# Reading a minibinder interface on a bacterial zinc resistance-associated protein

An arginine in a loop is the landmark of this site on the bacterial zinc resistance-associated protein. Each helix of our 66-residue starting minibinder reaches it. Every structure and every verdict on binding here comes from a computed prediction, not a measurement.

Target sequence: MKLLFVLLLPIAIPAFAQPPHGDHHQPHHGHQQLGHGHAHGAGAHAPYAGLEERSIKALSEQEIKDLRAGRGMAMALAAELNGYPGPLHTLELARELELTPEQEQRTRQLFAEMQQEAGRLGEKLVDAEEALDRLFREQEATPDSVLKASMEAAELRGQLRATHLLSHLEMMAVLSPEQVERYNTLRGYR

Starting binder: MSSPTDADRDRLEELIQKLMEGGPDYAEDYFEIMDFLEEMMAQADAMGEDPSELEQLAQSLSRYMI

Mutations are always in the binder. Each variant is built on and compared with the baseline, meaning the best design so far, and its mutations carry forward only if it ranks higher.

## 1. Asp6Leu and Phe31Asn

Asp6 in helix 1 has no stable target contact, while Phe31 in helix 2 rests against target Leu88, Leu91 and Glu92. Introduced into this binder, the pair is a predicted setback for binding. The complex can no longer be modelled reliably. A small amide probably covers those leucines poorly, though neither mutation is tested alone.

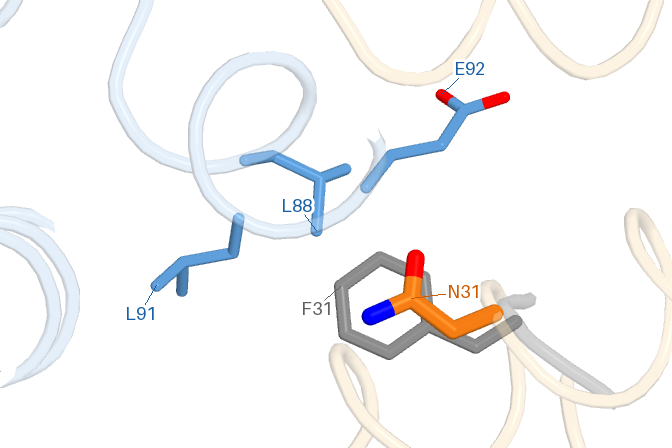
Phe31Asn beside target Leu88, Leu91 and Glu92, with the old side chain gray, the new one orange and target residues blue. Each close-up shows one of several predicted models, with close polar atoms joined by dashes; the discussion ignores those that don't recur across predictions.

## 2. Glu13Lys

Glu13 in helix 1 leans on target Leu9. In our calculations, Glu13Lys is predicted to leave binding essentially unchanged. The lysine finds no lasting partner, suggesting that the original contact contributes little.

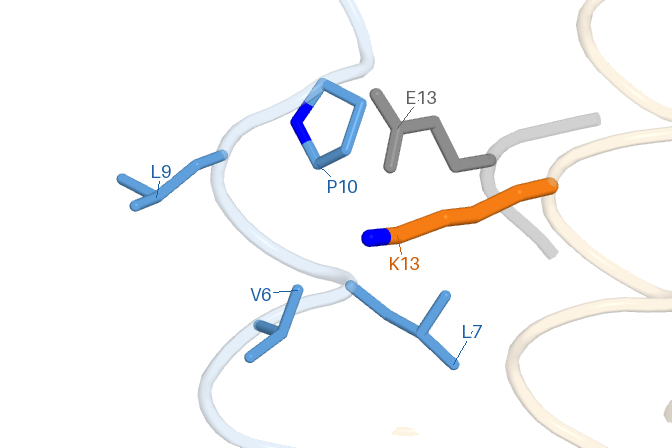
Glu13Lys near target Val6, Leu7, Leu9 and Pro10.

## 3. Tyr26His and Phe31Val

Tyr26 in helix 2 hydrogen-bonds to the target's Gly70 backbone and lies against its Arg71, Phe111 and Gln115. Phe31 covers target Leu88, Leu91 and Glu92. For this variant, we'd expect binding to be far weaker than the baseline's. No dependable binding arrangement emerges. Shrinking both aromatics plausibly strips helix 2 of much of its packing surface.

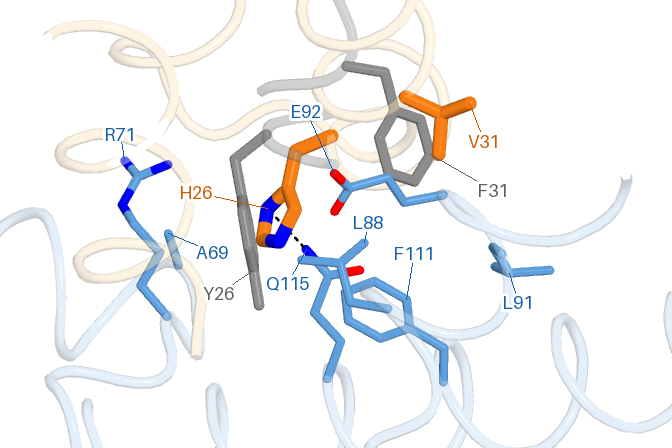
Tyr26His and Phe31Val with target Arg71, Leu88, Leu91 and Phe111.

## 4. Ser62Thr and Tyr64Phe

In helix 3, Ser62 hydrogen-bonds to target Arg187 and, through its backbone, target His89. Tyr64 hydrogen-bonds to target Asp66 and pairs backbone to backbone with target Met73 and Ala74. Predicted affinity is diminished versus the baseline.

Thr62 only grazes its partners, and Phe64 sits against target Ile11, Ala12 and Arg71 without the tyrosine's hydrogen bonds. Either the missing ring hydroxyl or threonine's extra methyl could be responsible.

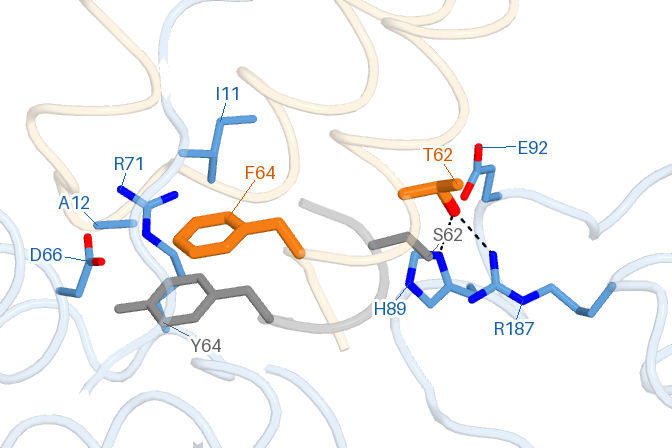
Ser62Thr and Tyr64Phe with target Ile11, Asp66, Arg71, His89 and Arg187.

## 5. Met20Lys and Tyr26Gly

Met20 in helix 1 touches target Pro14 and Gln62, while Tyr26 spans target Arg71 and Phe111. Together, these mutations are a large setback for predicted binding. The binder's placement becomes uncertain. Glycine removes the whole aromatic side chain and tends to destabilize helices, making it the likelier cause.

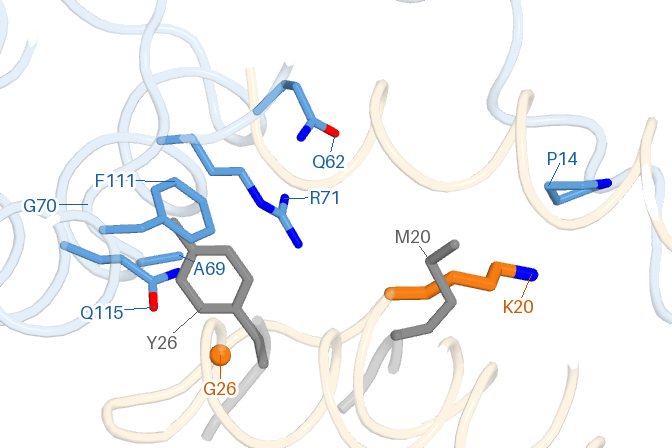
Met20Lys and Tyr26Gly with target Pro14, Gln62, Arg71 and Phe111.

## 6. Met65Lys

Met65 in helix 3 nestles against target Arg71 and Leu88. Met65Lys is predicted to weaken binding greatly. There is no trustworthy pose to inspect, but this single mutation isolates the position. Lysine probably fits badly because it puts a positive charge beside an arginine and a nonpolar leucine.

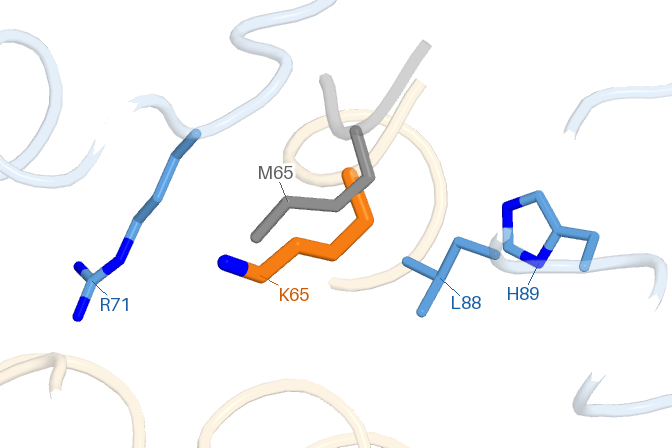
Met65Lys beside target Arg71, Leu88 and His89.

## 7. Gly22Gln and Ser62Glu

Gly22, in the loop after helix 1, brushes target Ala69 and Arg71, and Ser62 bonds to target His89 and Arg187. We'd expect this variant to bind more weakly than the baseline. Glutamate near an arginine sounds attractive, but no convincing complex results. Either larger side chain might be hard to accommodate.

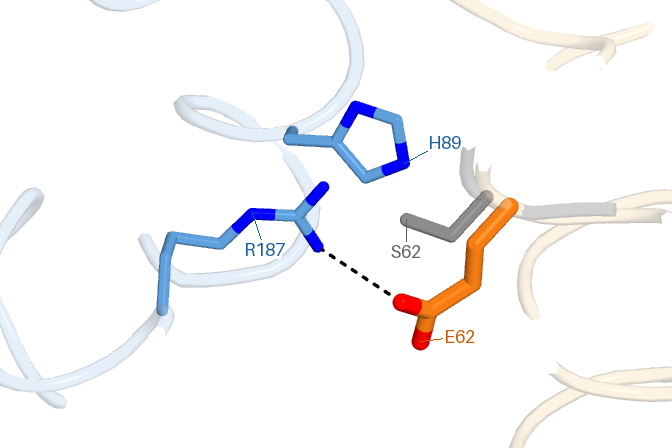
Ser62Glu beside target His89 and Arg187.

## 8. Ala27Phe and Tyr64Lys

Ala27 in helix 2 touches target Phe111, and Tyr64 engages target Asp66 and the loop around target Met73. Computed affinity falls below the baseline's. The binding geometry is unresolved, so losing the tyrosine's ring and hydroxyl is only a plausible cause, as is crowding at position 27.

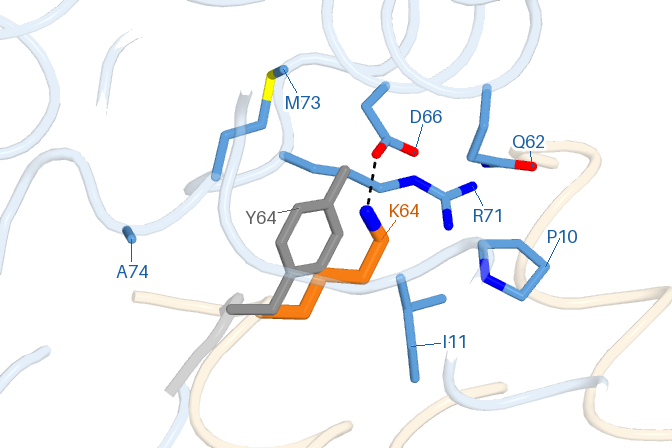
Tyr64Lys with target Asp66, Arg71, Met73 and Ala74.

## 9. Arg9Glu and Ala27Leu

Arg9 in helix 1 contacts target Phe5 and hydrogen-bonds to its backbone, while Ala27 meets target Phe111. In this binder, the pair is a neutral change for predicted binding.

Glu9 disengages, and Leu27 reaches target Leu88 as well as Phe111. Binder Phe31 loses that same leucine, and binder Pro24 loses its backbone bond to target Gln115. Gains and losses may simply cancel.

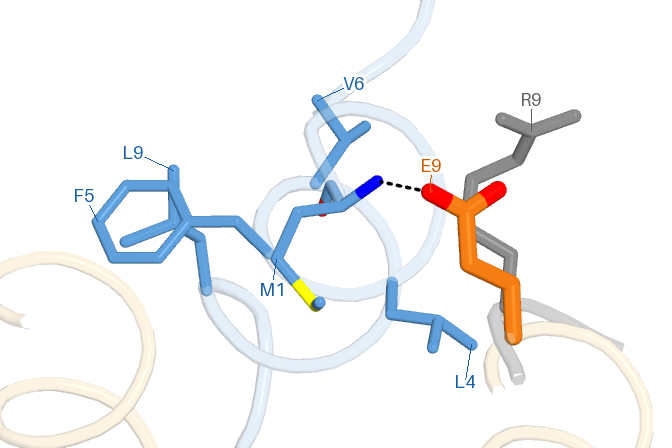
Arg9Glu near target Met1, Leu4 and Phe5.

## 10. Asp50Leu

Asp50 sits in the loop before helix 3, with no persistent target contact. Asp50Leu is predicted to leave binding about the same. Leucine finds no partner either, and added hydrophobicity presumably offers nothing without a surface to bury it against.

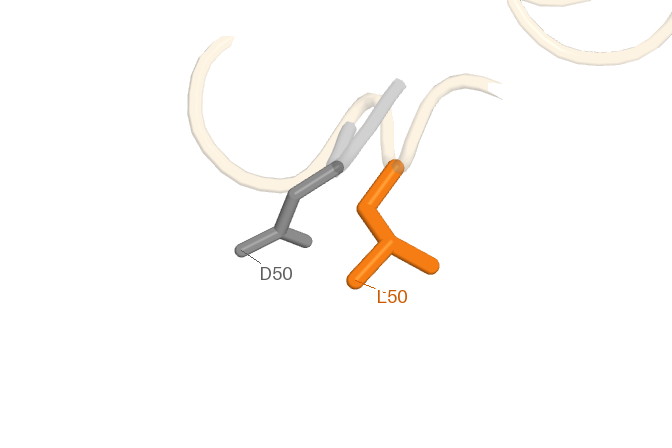
Asp50Leu, with no target residue close enough to draw.

## 11. Met20Tyr

Met20 lies against target Pro14 and Gln62, with a backbone hydrogen bond to the latter. For Met20Tyr, we'd expect binding on par with the baseline's. The ring contacts target Ile11 and Gln62 without that bond, and binder Glu53 picks up target Phe5. This looks like an even trade.

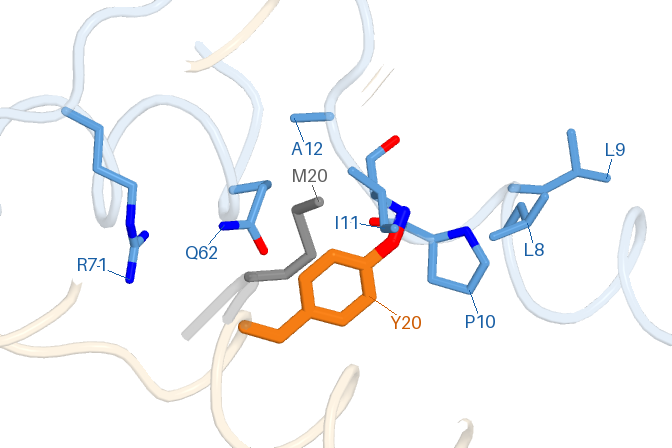
Met20Tyr with target Ile11, Gln62 and Arg71.

## 12. Gly22Ser

Gly22 makes only glancing contact with target Ala69 and Arg71. With Gly22Ser, predicted affinity improves, and this variant becomes the baseline.

The backbones of Ser22 and binder Met20 now hydrogen-bond to target Arg71. Binder Arg9 and Ile16 gain packing with target Leu4 and Leu8 respectively, although binder Pro24 loses its bond to target Gln115. Serine is less flexible than glycine and may hold the loop in a shape that presents its backbone to the arginine.

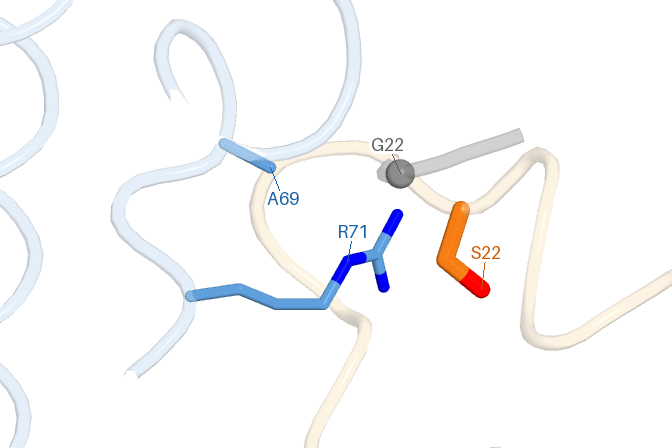
Gly22Ser beside target Ala69 and Arg71.

## 13. Ala27Gln and Met65Leu

Ala27 contacts target Phe111, and Met65 contacts target Arg71 and Leu88. Introduced together, these mutations are a major setback for modelled binding.

Leu65 keeps the methionine's partners, and Gln27 even adds target Leu88 and a hydrogen bond to target Arg108. However, binder Tyr26 loses its packing and hydrogen bond with target Gly70. Branched leucine or bulkier glutamine may displace that tyrosine, and we cannot tell which.

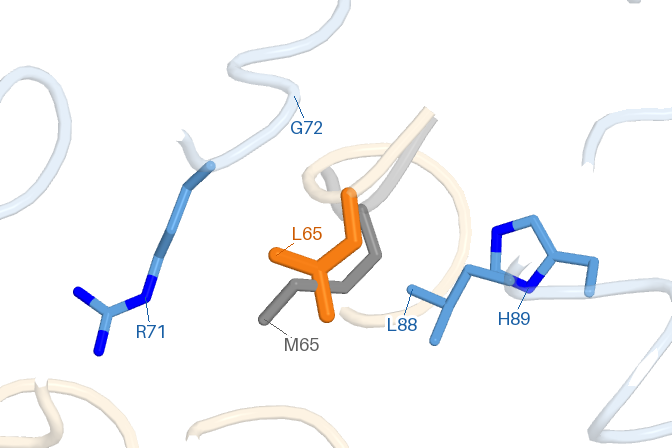
Met65Leu with target Arg71, Gly72, Leu88 and His89.

## 14. Met20His

In this baseline, Met20 touches target Ile11 and Gln62, and its backbone bonds to target Gln62 and Arg71. Met20His is predicted to weaken binding. Histidine keeps all but the arginine bond, while binder Arg9 and Glu53 lose target Leu4 and Lys2 respectively. These scattered changes do not clearly explain the result.

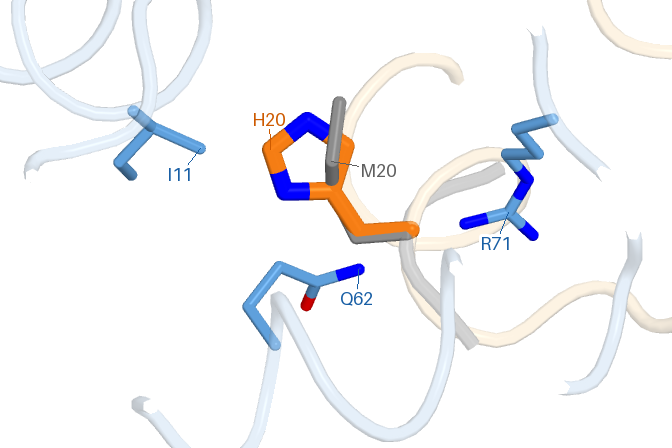
Met20His beside target Ile11, Gln62 and Arg71.

## 15. Arg9Tyr and Met20Lys

Arg9 rests on target Leu4, and Met20 engages target Ile11, Gln62 and Arg71. We'd expect this variant to bind more strongly than the baseline, so both mutations carry forward.

Tyr9 only skims target Leu4, Lys20 keeps its packing and backbone bond with target Gln62, and some packing near the target's N-terminus disappears. The contacts do not account for the gain. Lysine is evidently tolerated here, which strengthens the suspicion against Tyr26Gly in variant 5.

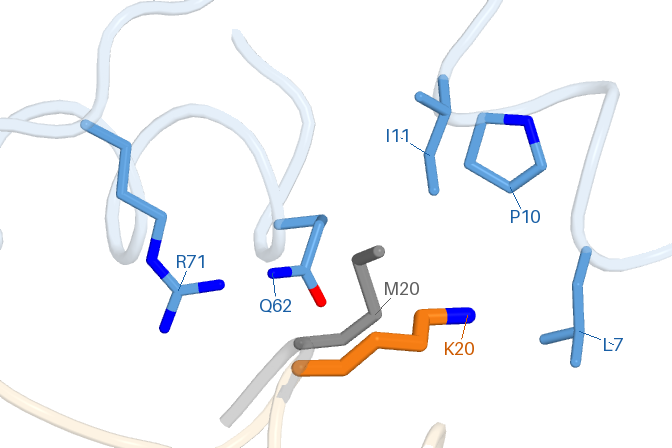
Met20Lys with target Ile11, Gln62 and Arg71.

## 16. Pro24Gln and Tyr64Leu

Loop residue Pro24 lightly touches target Ala69 and Gln115, while Tyr64 bonds to target Asp66, Met73 and Ala74. Modelled affinity is diminished relative to the baseline.

Gln24 gains packing and a backbone bond to target Gln115. Leu64 meets target Ile11 and Ile13 but keeps only the Met73 hydrogen bond. Binder Tyr26 and Tyr30 also lose their bonds to target Gly70 and His89 respectively. Losing Tyr64 is a likely contributor, though removing proline could also loosen the loop.

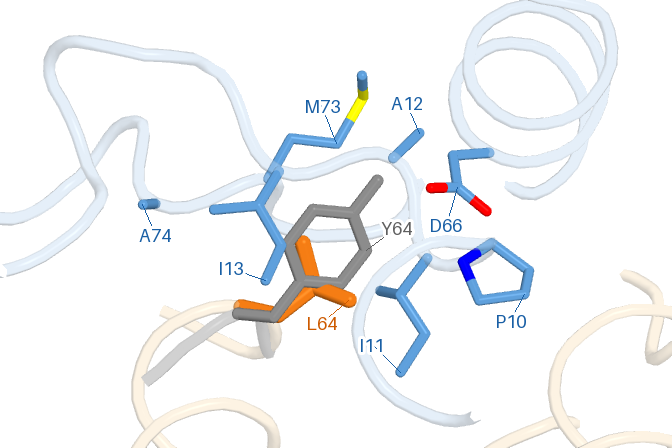
Tyr64Leu with target Ile11, Ile13, Asp66, Met73 and Ala74.

## 17. Ile66Arg

The binder's last residue, Ile66, lies against target Ala76, Leu77 and Glu80. Ile66Arg is a severe setback for predicted binding.

The arginine keeps target Leu77 and hydrogen-bonds to target Tyr189, but sits close to the positive charge of target Arg187. Neighboring binder Tyr64 gains a bond to target Gln62 while losing its hold on target Met73. Repulsion and lost packing probably outweigh the new hydrogen bonds.

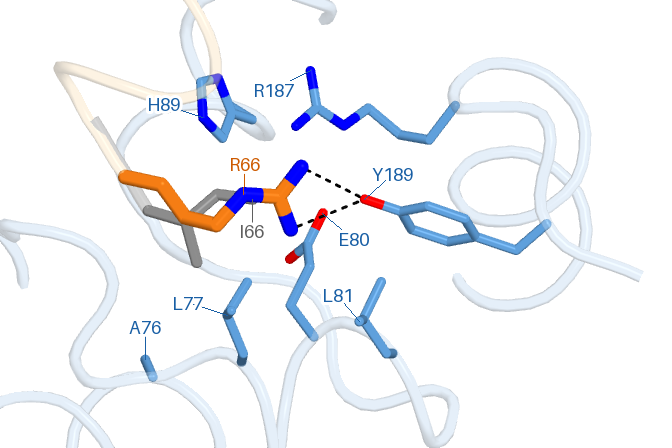
Ile66Arg with target Ala76, Leu77, Glu80, Arg187 and Tyr189.

## 18. Glu21Asp and Ile33Leu

Glu21 in helix 1 forms a salt bridge with target Lys65, and Ile33 in helix 2 has no regular target partner. The pair is predicted to strengthen binding, and both mutations are kept.

Asp21 preserves the bridge, Leu33 stays off the interface, and binder Tyr30 loses its bond to target His89. A shorter, less mobile acid or better internal packing might help, but the contacts leave the cause open.

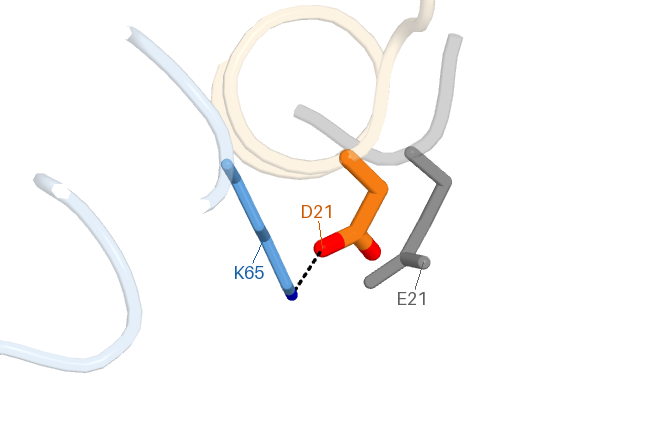
Glu21Asp beside target Lys65.

## The resulting design and what the target wants

Variant 18 is the overall best, with predicted binding far better than the start's and a confidently modelled interface. It carries Arg9Tyr, Met20Lys, Glu21Asp, Gly22Ser and Ile33Leu.

Final binder: MSSPTDADYDRLEELIQKLKDSGPDYAEDYFELMDFLEEMMAQADAMGEDPSELEQLAQSLSRYMI

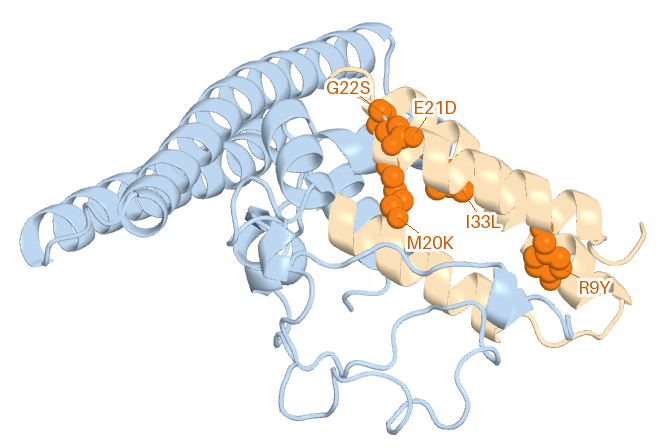
The whole final complex, with the target pale blue, the binder pale orange and side chains that differ from the start as orange spheres.

The predictions favor a binder that surrounds target Arg71, using the backbone of Leu19, a serine at 22, and packing from Tyr26 and Met65. Nearby, an acid at binder position 21 pairs with target Lys65. On helix 2, they favor large aromatics at 26 and 31, covering target Phe111, Leu88 and Leu91, although that evidence comes from paired mutations. Binder Glu28 and Tyr30 also engage target Arg108 and Glu92 respectively, but are never varied.

At the binder's C-terminal end, they favor a small hydroxyl at 62 for target Arg187, tyrosine at 64 for target Asp66, and nonpolar methionine and isoleucine at 65 and 66. Binder positions 9, 13 and 50 are more forgiving, and 20 accepts tyrosine or lysine, though histidine ranks lower.

For predicted affinity, avoid positive charge at binder positions 65 and 66, and be wary of shrinking the aromatics or accepting new hydrogen bonds at the expense of those made by Tyr26 and Tyr64.